Researcher: An arginine stands out from a helix of our target, a response regulator with a CheY-like receiver domain and a winged-helix DNA-binding domain, possibly shown here only in part. The binder is an antibody Fv, numbered sequentially along each chain.

Target: MGANGPCTLLLVEDESRLRNLVAQVLKCEGYGVVEAADGREGVERFHDSGPFDLLLVDLNLPVFSGVEVCRQVRASDPDQRIMICSAAILADHERDLSLLGIGHFLTKPYRAEDLLAHIAFELAPRGRELATAPFKTRAL

Starting binder: VH: QVQLVQSGAEVKKPGASVKVSCKASGYTFTSHVMHWVRQAPGQGLEWMGRINAARGTTKYAPRLQDRVTMTRDTSTSTVYMELSSLRSEDTAVYYCARNGRYGIEYWGQGTTVTVSS VL: DVVMTQSPLSLPVTLGQPASISCKSSQSIESSIISLFLNWFQQRPGQSPRRLIYEVSNRDSGVPDRFSGSGSGTDFTLKISRVEAEDVGVYYCMQNLLDYSTFGQGTRLEIK

Backbone model:
């Protein structure tokens, strides 16, 4: 397991204070961070500034919803790791995202240490079964 | 603009292997997934699997996963599909097909593989 | 394991008359994502398949407006309003659920 430079994350979050805070937390942890303030920017950055080791996507975004961001990303890269960070996750969102193979959710509000733990878990090298059990469904 | 050019026809005996190539041009090779689809004579299309050109990661149809291997060479913008332990039922035209925003979009010209004793 | 079932499998049509092809999926999922991954392909004799319709109802570039797609849920339809000689071939529906692609069996359209 060699470190070939820092992991790079795409953060898609429309609330500017939270986006700035989360980006700083991630940068202090040693991650490269590209930010997007809406769903369109998210898809554009995914294509223009990639590849990314992990996408952090809020569901409630202007222009394109987080589900639409995930759909477009999966159409292009079905192996892209994605974690959903959202205040509310409805059953319909979970079903739609599961059809895209996305099951790692982090519910807002969260602490920085919880965010970092979830990211580290998702980025860890893994077999499919081990990687899906602890984080595929979160209490909401 | 997008072009997928496949290797030429092959004739094989049962038990052999075949490796078909698909050279891509007209787009950024590593930004898209490549699928392989085959079509037996007089039959429909059968999805065989796909390869992520950037990552080299694959997913195969369950019926074929024990016998199919997909690889790619980013320096030549080429994907490969190898099918081992050939049977007469594997006689087919083999297509590479590139994923677009809404699923499979562009197809190669096809490669005829004939398996006969 | 999603199965796509087309009907009819053989469709003889008189030139200038309409044609209709049905595609049903075995997985009853009511979601916009399923609809977004439902495509139609045409394969003329001796040629590679060509995409006609993406996301249920959107015509691909260069596809004549006599082709239209519709449907929702598990039931989808491709229509040709007025069949021309160049429309001879096999038509396939396809979906891509959970990173697996599944084709219908194909419908052979012939001029009678």
């Amino acid at each position: 397991m060699g470190a070939n430079g820092p992991c790079t994350l795409l953060l898609v979050e429309d609330e500017s204070r939270l986006r700035n805070l989360v980006a700083q937390v991630l940068k202090c942890e040693g991650y490269g961070v590209v930010e997007a303030a809406d769903g369109r920017e998210g898809v554009e950055r995914f294509h223009d500034s990639g590849p990314f080791d992990l996408l952090l996507v809020d569901l409630n975004l202007p222009v394109f919803s987080g589900v639409e961001v995930c759909r477009q990303v999966r159409a292009s890269d079905p192996d892209q790791r994605i974690m959903i960070c959202s205040a509310a996750i409805l059953a319909d969102h979970e079903r739609d995202l599961s059809l895209l193979g996305i099951g790692h959710f982090l519910t807002k509000p969260y602490r920085a240490e919880d965010l970092l733990a979830h990211i580290a878990f998702e980025l860890a090298p893994r077999g499919r079964e081990l990687a899906t059990a602890p984080f595929k469904t979160r209490a909401l | 603009q997008v072009q997928l050019v496949q290797s030429g026809a092959e004739v094989k005996k049962p038990g052999a292997s075949v490796k078909v190539s698909c050279k891509a041009s007209g787009y950024t090779f590593t930004s898209h997934v490549m699928h392989w689809v085959r079509q037996a004579p007089g039959q429909g299309l059968e999805w065989m699997g796909r390869i992520n050109a950037a990552r080299g990661t694959t997913k195969y149809a369950p019926r074929l996963q024990d016998r199919v291997t997909m690889t790619r060479d980013t320096s030549t913008s080429t994907v490969y599909m190898e099918l081992s332990s050939l049977r007469s039922e594997d006689t087919a035209v083999y297509y590479c097909a590139r994923n677009g925003r809404y699923g499979i979009e562009y197809w190669g010209q096809g490669t005829t593989v004939t398996v006969s004793s | 394991d999603v199965v796509m079932t087309q009907s009819p499998l053989s469709l003889p049509v008189t030139l200038g008359q309409p044609a209709s092809i049905s595609c049903k999926s075995s997985q009853s999922i009511e979601s916009s994502i399923i609809s977004l991954f439902l495509n139609w392909f045409q394969q003329r004799p001796g040629q590679s398949p060509r995409r006609l319709i993406y996301e249920v109802s959107n015509r691909d570039s260069g596809v004549p407006d006599r082709f239209s797609g519709s449907g929702s849920g598990t039931d989808f339809t491709l229509k040709i309003s007025r069949v021309e000689a160049e429309d001879v071939g096999v038509y396939y529906c396809m979906q891509n659920l959970l990173d697996y692609s599944t084709f219908g069996q194909g419908t052979r359209l012939e001029i009678k």

How do they meet?

Modeller: All structures and binding effects here are computed, not measured. That arginine, target Arg71, pairs with light Glu55. Light-chain loops also cover target Leu99 and Leu100, while heavy CDR-H2 meets a target loop carrying Asp77, Pro78, Asp79 and Gln80. Each variant is compared with the reference, the best design so far.

Researcher: Were the binder to carry light aspartate 99 to leucine, how would it fare?

Modeller: Likely worse than the reference. This CDR-L3 aspartate rests against target Pro78, near the like-charged Asp79. Leucine should remove any repulsion, but its placement is uncertain, so the contacts don't explain the loss.

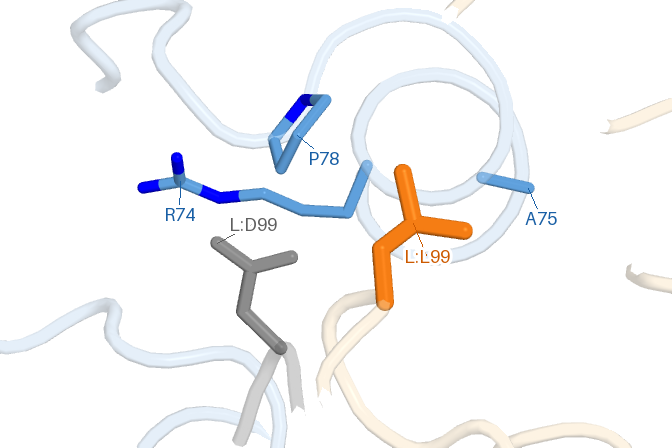
Light aspartate 99 (gray) to leucine (orange), overlaid on the reference pose, with target Arg74, Ala75 and Pro78 (blue). These views use one predicted model apiece and draw its polar contacts as dashes; the text counts only contacts that most of the models share.

Researcher: Does heavy tyrosine 102 to phenylalanine weaken binding?

Modeller: Yes, it is predicted to. The CDR-H3 tyrosine lies against target Arg71. Phenylalanine lacks only the hydroxyl, so polarity may matter here, though there is no reliable pose to confirm it.

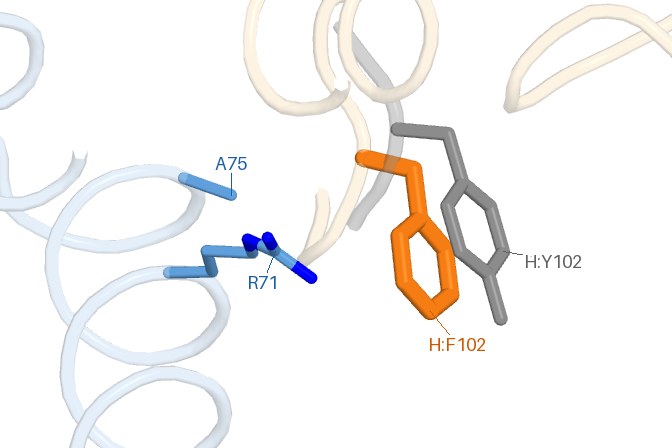
Heavy tyrosine 102 to phenylalanine, with target Arg71 and Ala75.

Researcher: If the binder carried light glutamate 30 to tryptophan, would binding strengthen?

Modeller: No, it is expected to weaken. The CDR-L1 glutamate only grazes target Arg95, and the tryptophan's position is unresolved. Losing a negative charge near that arginine may be the cost.

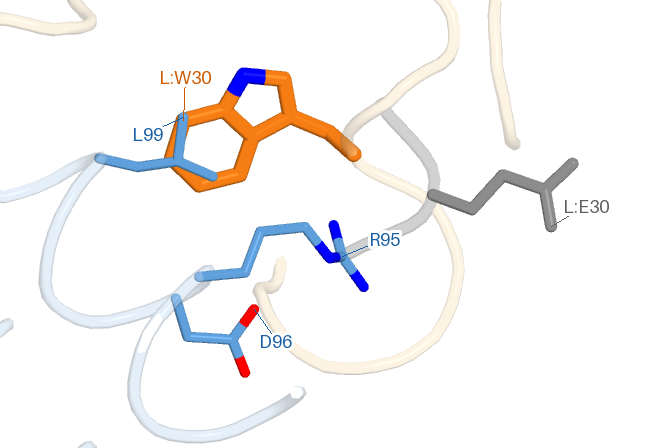
Light glutamate 30 to tryptophan, overlaid on the reference pose, with target Arg95, Asp96 and Leu99.

Researcher: How would heavy valine 33 to asparagine fare?

Modeller: Likely worse than the reference. The CDR-H1 valine sits against target Pro78. The new contacts are unclear, but a polar amide plausibly suits that nonpolar ring less well.

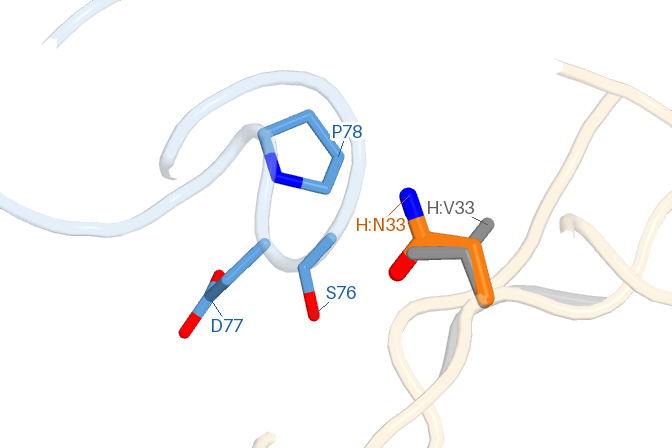
Heavy valine 33 to asparagine, overlaid on the reference pose, with target Ser76, Asp77 and Pro78.

Researcher: Does light leucine 36 to valine make a weaker binder?

Modeller: Yes, weaker in the prediction. This CDR-L1 leucine leans on target Arg71. Valine may be too short to reach it, although the variant cannot be placed with confidence.

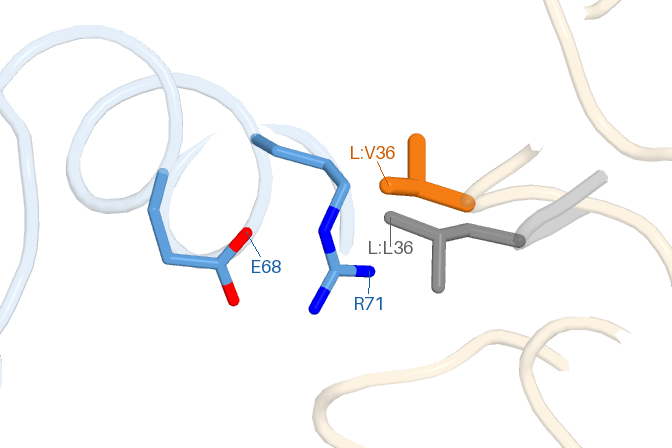
Light leucine 36 to valine, with target Glu68 and Arg71.

Researcher: Would light isoleucine 33 to phenylalanine strengthen binding?

Modeller: No, modelled binding weakens instead. The CDR-L1 isoleucine nestles among target Asp96, Leu99 and Leu100. No dependable pose emerges for phenylalanine, whose rigid ring may be too large there.

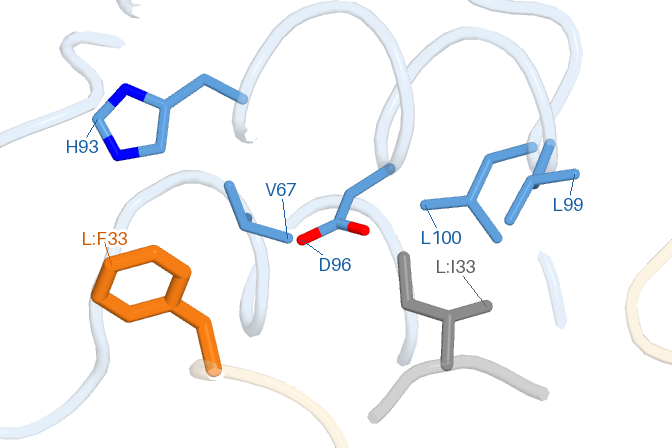
Light isoleucine 33 to phenylalanine, overlaid on the reference pose, with target Asp96, Leu99 and Leu100.

Researcher: Were the binder to carry heavy arginine 50 to valine, how would it compare?

Modeller: Likely worse. This CDR-H2 arginine touches target Pro78 and forms a salt bridge with Asp79. The variant's geometry is uncertain, but short, neutral valine cannot keep that bridge, which probably accounts for the drop.

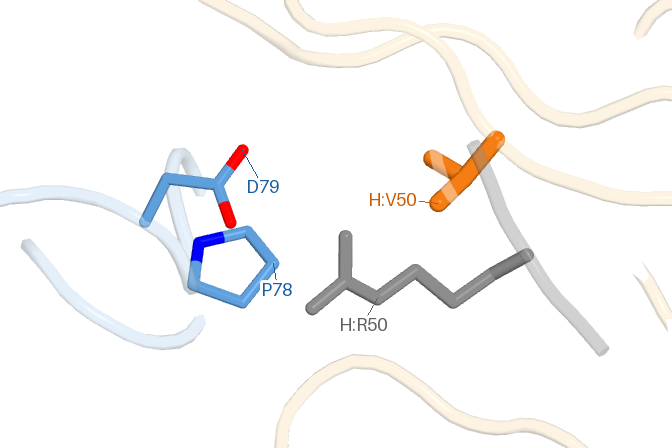
Heavy arginine 50 to valine, with target Pro78 and Asp79.

Researcher: Does heavy arginine 55 to asparagine weaken binding?

Modeller: Yes, computed binding is weaker. In CDR-H2, the arginine makes a salt bridge with target Asp77, lies along Asp79 and hydrogen-bonds to Gln80. Asparagine has no trustworthy placement, and presumably lacks the reach and charge this acidic loop favors.

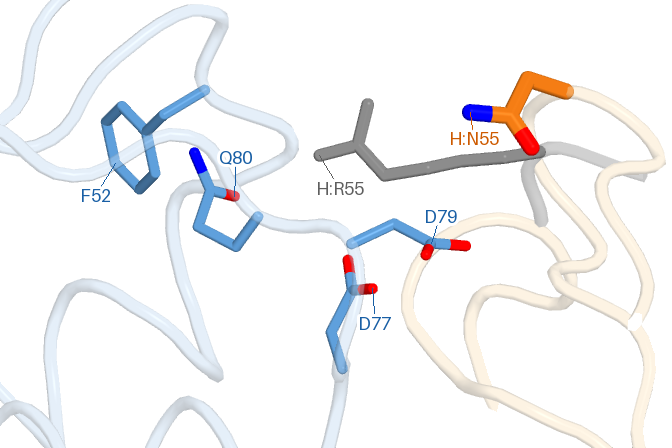
Heavy arginine 55 to asparagine, with target Asp77, Asp79 and Gln80.

Researcher: With light isoleucine 34 to leucine, would binding get stronger?

Modeller: Yes, it is predicted to, and this variant becomes the reference. The CDR-L1 isoleucine contacts target Leu99, whereas leucine holds no steady contact. Light Phe37 gains packing against target Ala75, but heavy Arg50 loses target Pro78 and light Ile29 loses target Leu99. These mixed shifts don't clearly explain the gain.

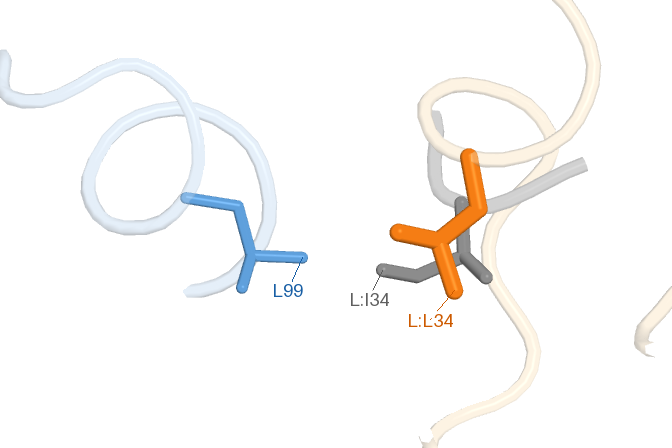
Light isoleucine 34 to leucine, with target Leu99.

Researcher: How would light serine 35 to glycine fare against that reference?

Modeller: Likely far worse. This CDR-L1 serine has no lasting contact with the target and the variant's pose is unsettled, so contacts give no explanation. Glycine's flexibility may loosen a loop whose other residues do touch the target.

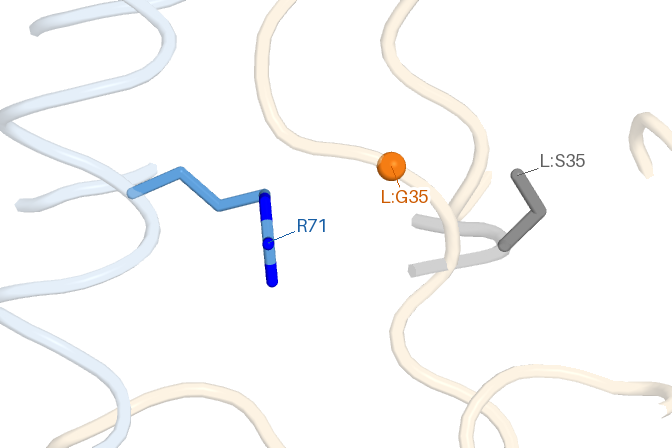
Light serine 35 to glycine, overlaid on the reference pose, with target Arg71.

Researcher: Does heavy tyrosine 102 to histidine make a weaker binder?

Modeller: No, a stronger one by prediction, and the replacement is kept. In the current reference the tyrosine has no stable target contact, and histidine merely brushes target Ala75. However, heavy Arg101 gains a salt bridge with target Glu44, and light Leu34 now meets target Leu99. A smaller polar ring may help its neighbors settle, which also fits phenylalanine's poorer showing.

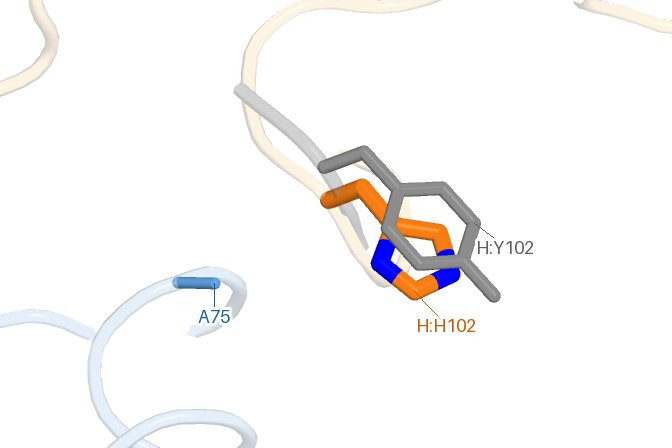
Heavy tyrosine 102 to histidine, with target Ala75.

Researcher: If the binder carried heavy arginine 55 to leucine, would binding strengthen?

Modeller: No, it is expected to weaken greatly. Leucine cannot be positioned reliably, and it can supply neither the arginine's salt bridge to target Asp77 nor its hydrogen bond to Gln80. As with asparagine, losing a long, positive side chain seems costly.

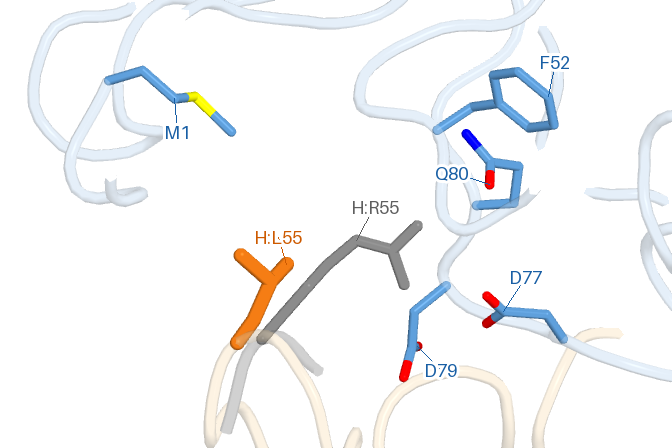
Heavy arginine 55 to leucine, overlaid on the reference pose, with target Asp77, Asp79 and Gln80.

Researcher: How would light leucine 36 to methionine compare?

Modeller: Likely worse than the reference. Both side chains press against target Arg71, but heavy Arg55 loses its hydrogen bond to target Gln80. Together with valine, this suggests that leucine's particular shape matters beyond its being nonpolar.

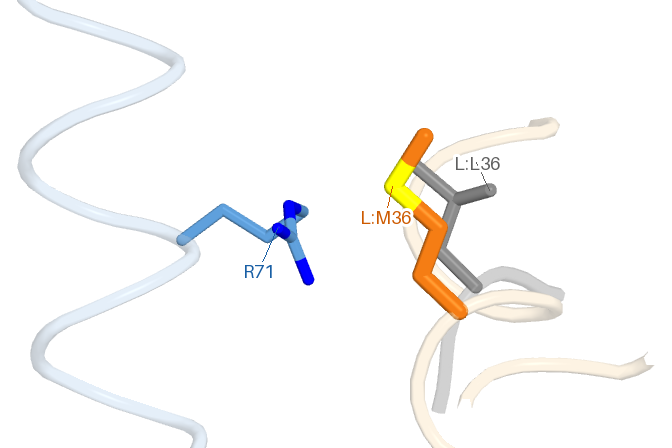
Light leucine 36 to methionine, with target Arg71.

Researcher: Does heavy arginine 101 to lysine weaken binding?

Modeller: Yes, as modelled. The CDR-H3 arginine pairs with target Glu44 and rests on His47. Lysine only skims target Arg71, Gln72 and Ala75, and light Phe37 comes away from target Arg71 and Ala75. Charge alone seems insufficient, perhaps because arginine's flat tip also provides packing.

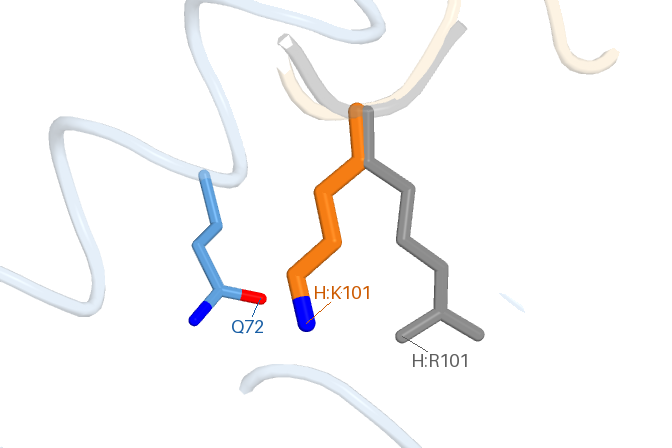
Heavy arginine 101 to lysine, with the reference overlaid on the variant's pose beside target Gln72.

Researcher: Would light serine 31 to tryptophan make binding stronger?

Modeller: No, predicted binding is far weaker. In the reference, this CDR-L1 serine lightly touches target Arg95 and Asp96, while tryptophan lies against Arg95 and Leu99. The added contact doesn't explain the loss, though the bulk may strain the loop.

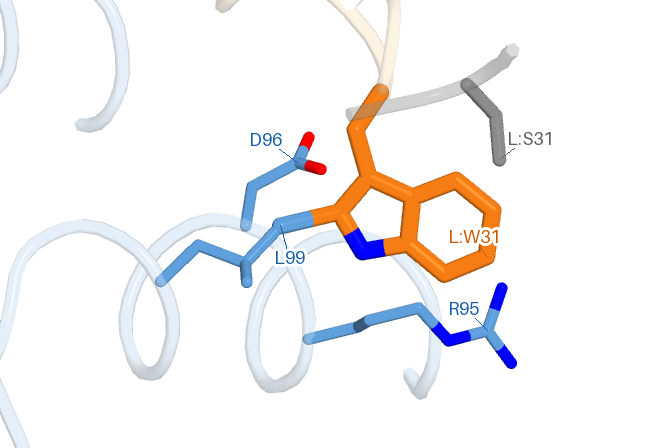
Light serine 31 to tryptophan, with target Arg95, Asp96 and Leu99.

Researcher: Were the binder to carry heavy threonine 57 to isoleucine, how would it fare?

Modeller: Likely far better, and it becomes the reference. The CDR-H2 threonine by now hardly reaches target Asp79, whereas isoleucine packs against it. Heavy Arg55 adds packing with target Gln80, though heavy Asn99 loses its hydrogen bond to the backbone of target Ala75. The larger side chain may fit this loop more snugly, since even aspartate offers some carbon surface.

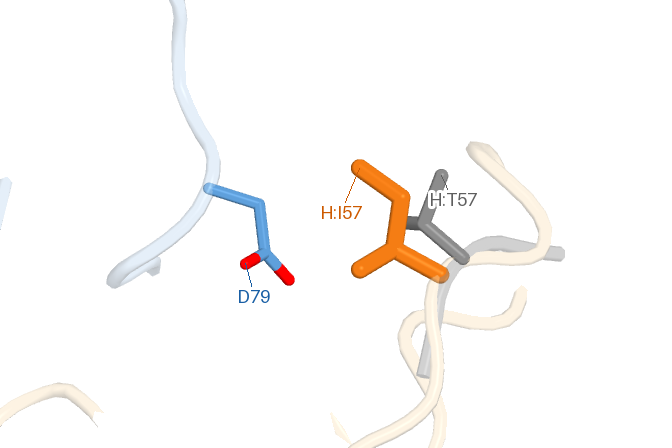
Heavy threonine 57 to isoleucine, with target Asp79.

Researcher: Which design is best overall?

Modeller: The one combining light isoleucine 34 to leucine, heavy tyrosine 102 to histidine and heavy threonine 57 to isoleucine. It is predicted to bind far better than the start, with a confidently modelled interface.

Its sequence: VH: QVQLVQSGAEVKKPGASVKVSCKASGYTFTSHVMHWVRQAPGQGLEWMGRINAARGITKYAPRLQDRVTMTRDTSTSTVYMELSSLRSEDTAVYYCARNGRHGIEYWGQGTTVTVSS VL: DVVMTQSPLSLPVTLGQPASISCKSSQSIESSILSLFLNWFQQRPGQSPRRLIYEVSNRDSGVPDRFSGSGSGTDFTLKISRVEAEDVGVYYCMQNLLDYSTFGQGTRLEIK

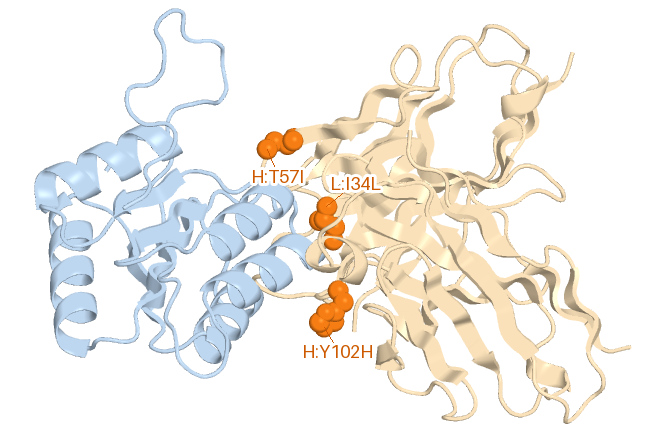
The final complex, with the target pale blue, the binder pale orange and the replaced side chains as orange spheres.

Researcher: What does this target want from a binder?

Modeller: At the target's Asp77 to Gln80 loop, the predictions favor long, positive side chains at heavy Arg50 and Arg55, hydrogen bonding from heavy Asn52 and nonpolar packing from heavy Ile57. In CDR-H3 they favor a small polar ring at heavy 102 and arginine at heavy 101, which in the final design meets target His47 and pairs with Asp48.

Around target Arg71, Leu99 and Leu100, they favor the negative charge of light Glu55 beside a fitted nonpolar surface of light Ile33, Leu34, Leu36, Phe37 and Leu98.

They disfavor replacing those heavy-chain arginines, putting large aromatics at light 30, 31 or 33, or placing glycine at light 35. Leucine at light 99 and asparagine at heavy 33 also fare worse, as do even conservative replacements of light Leu36.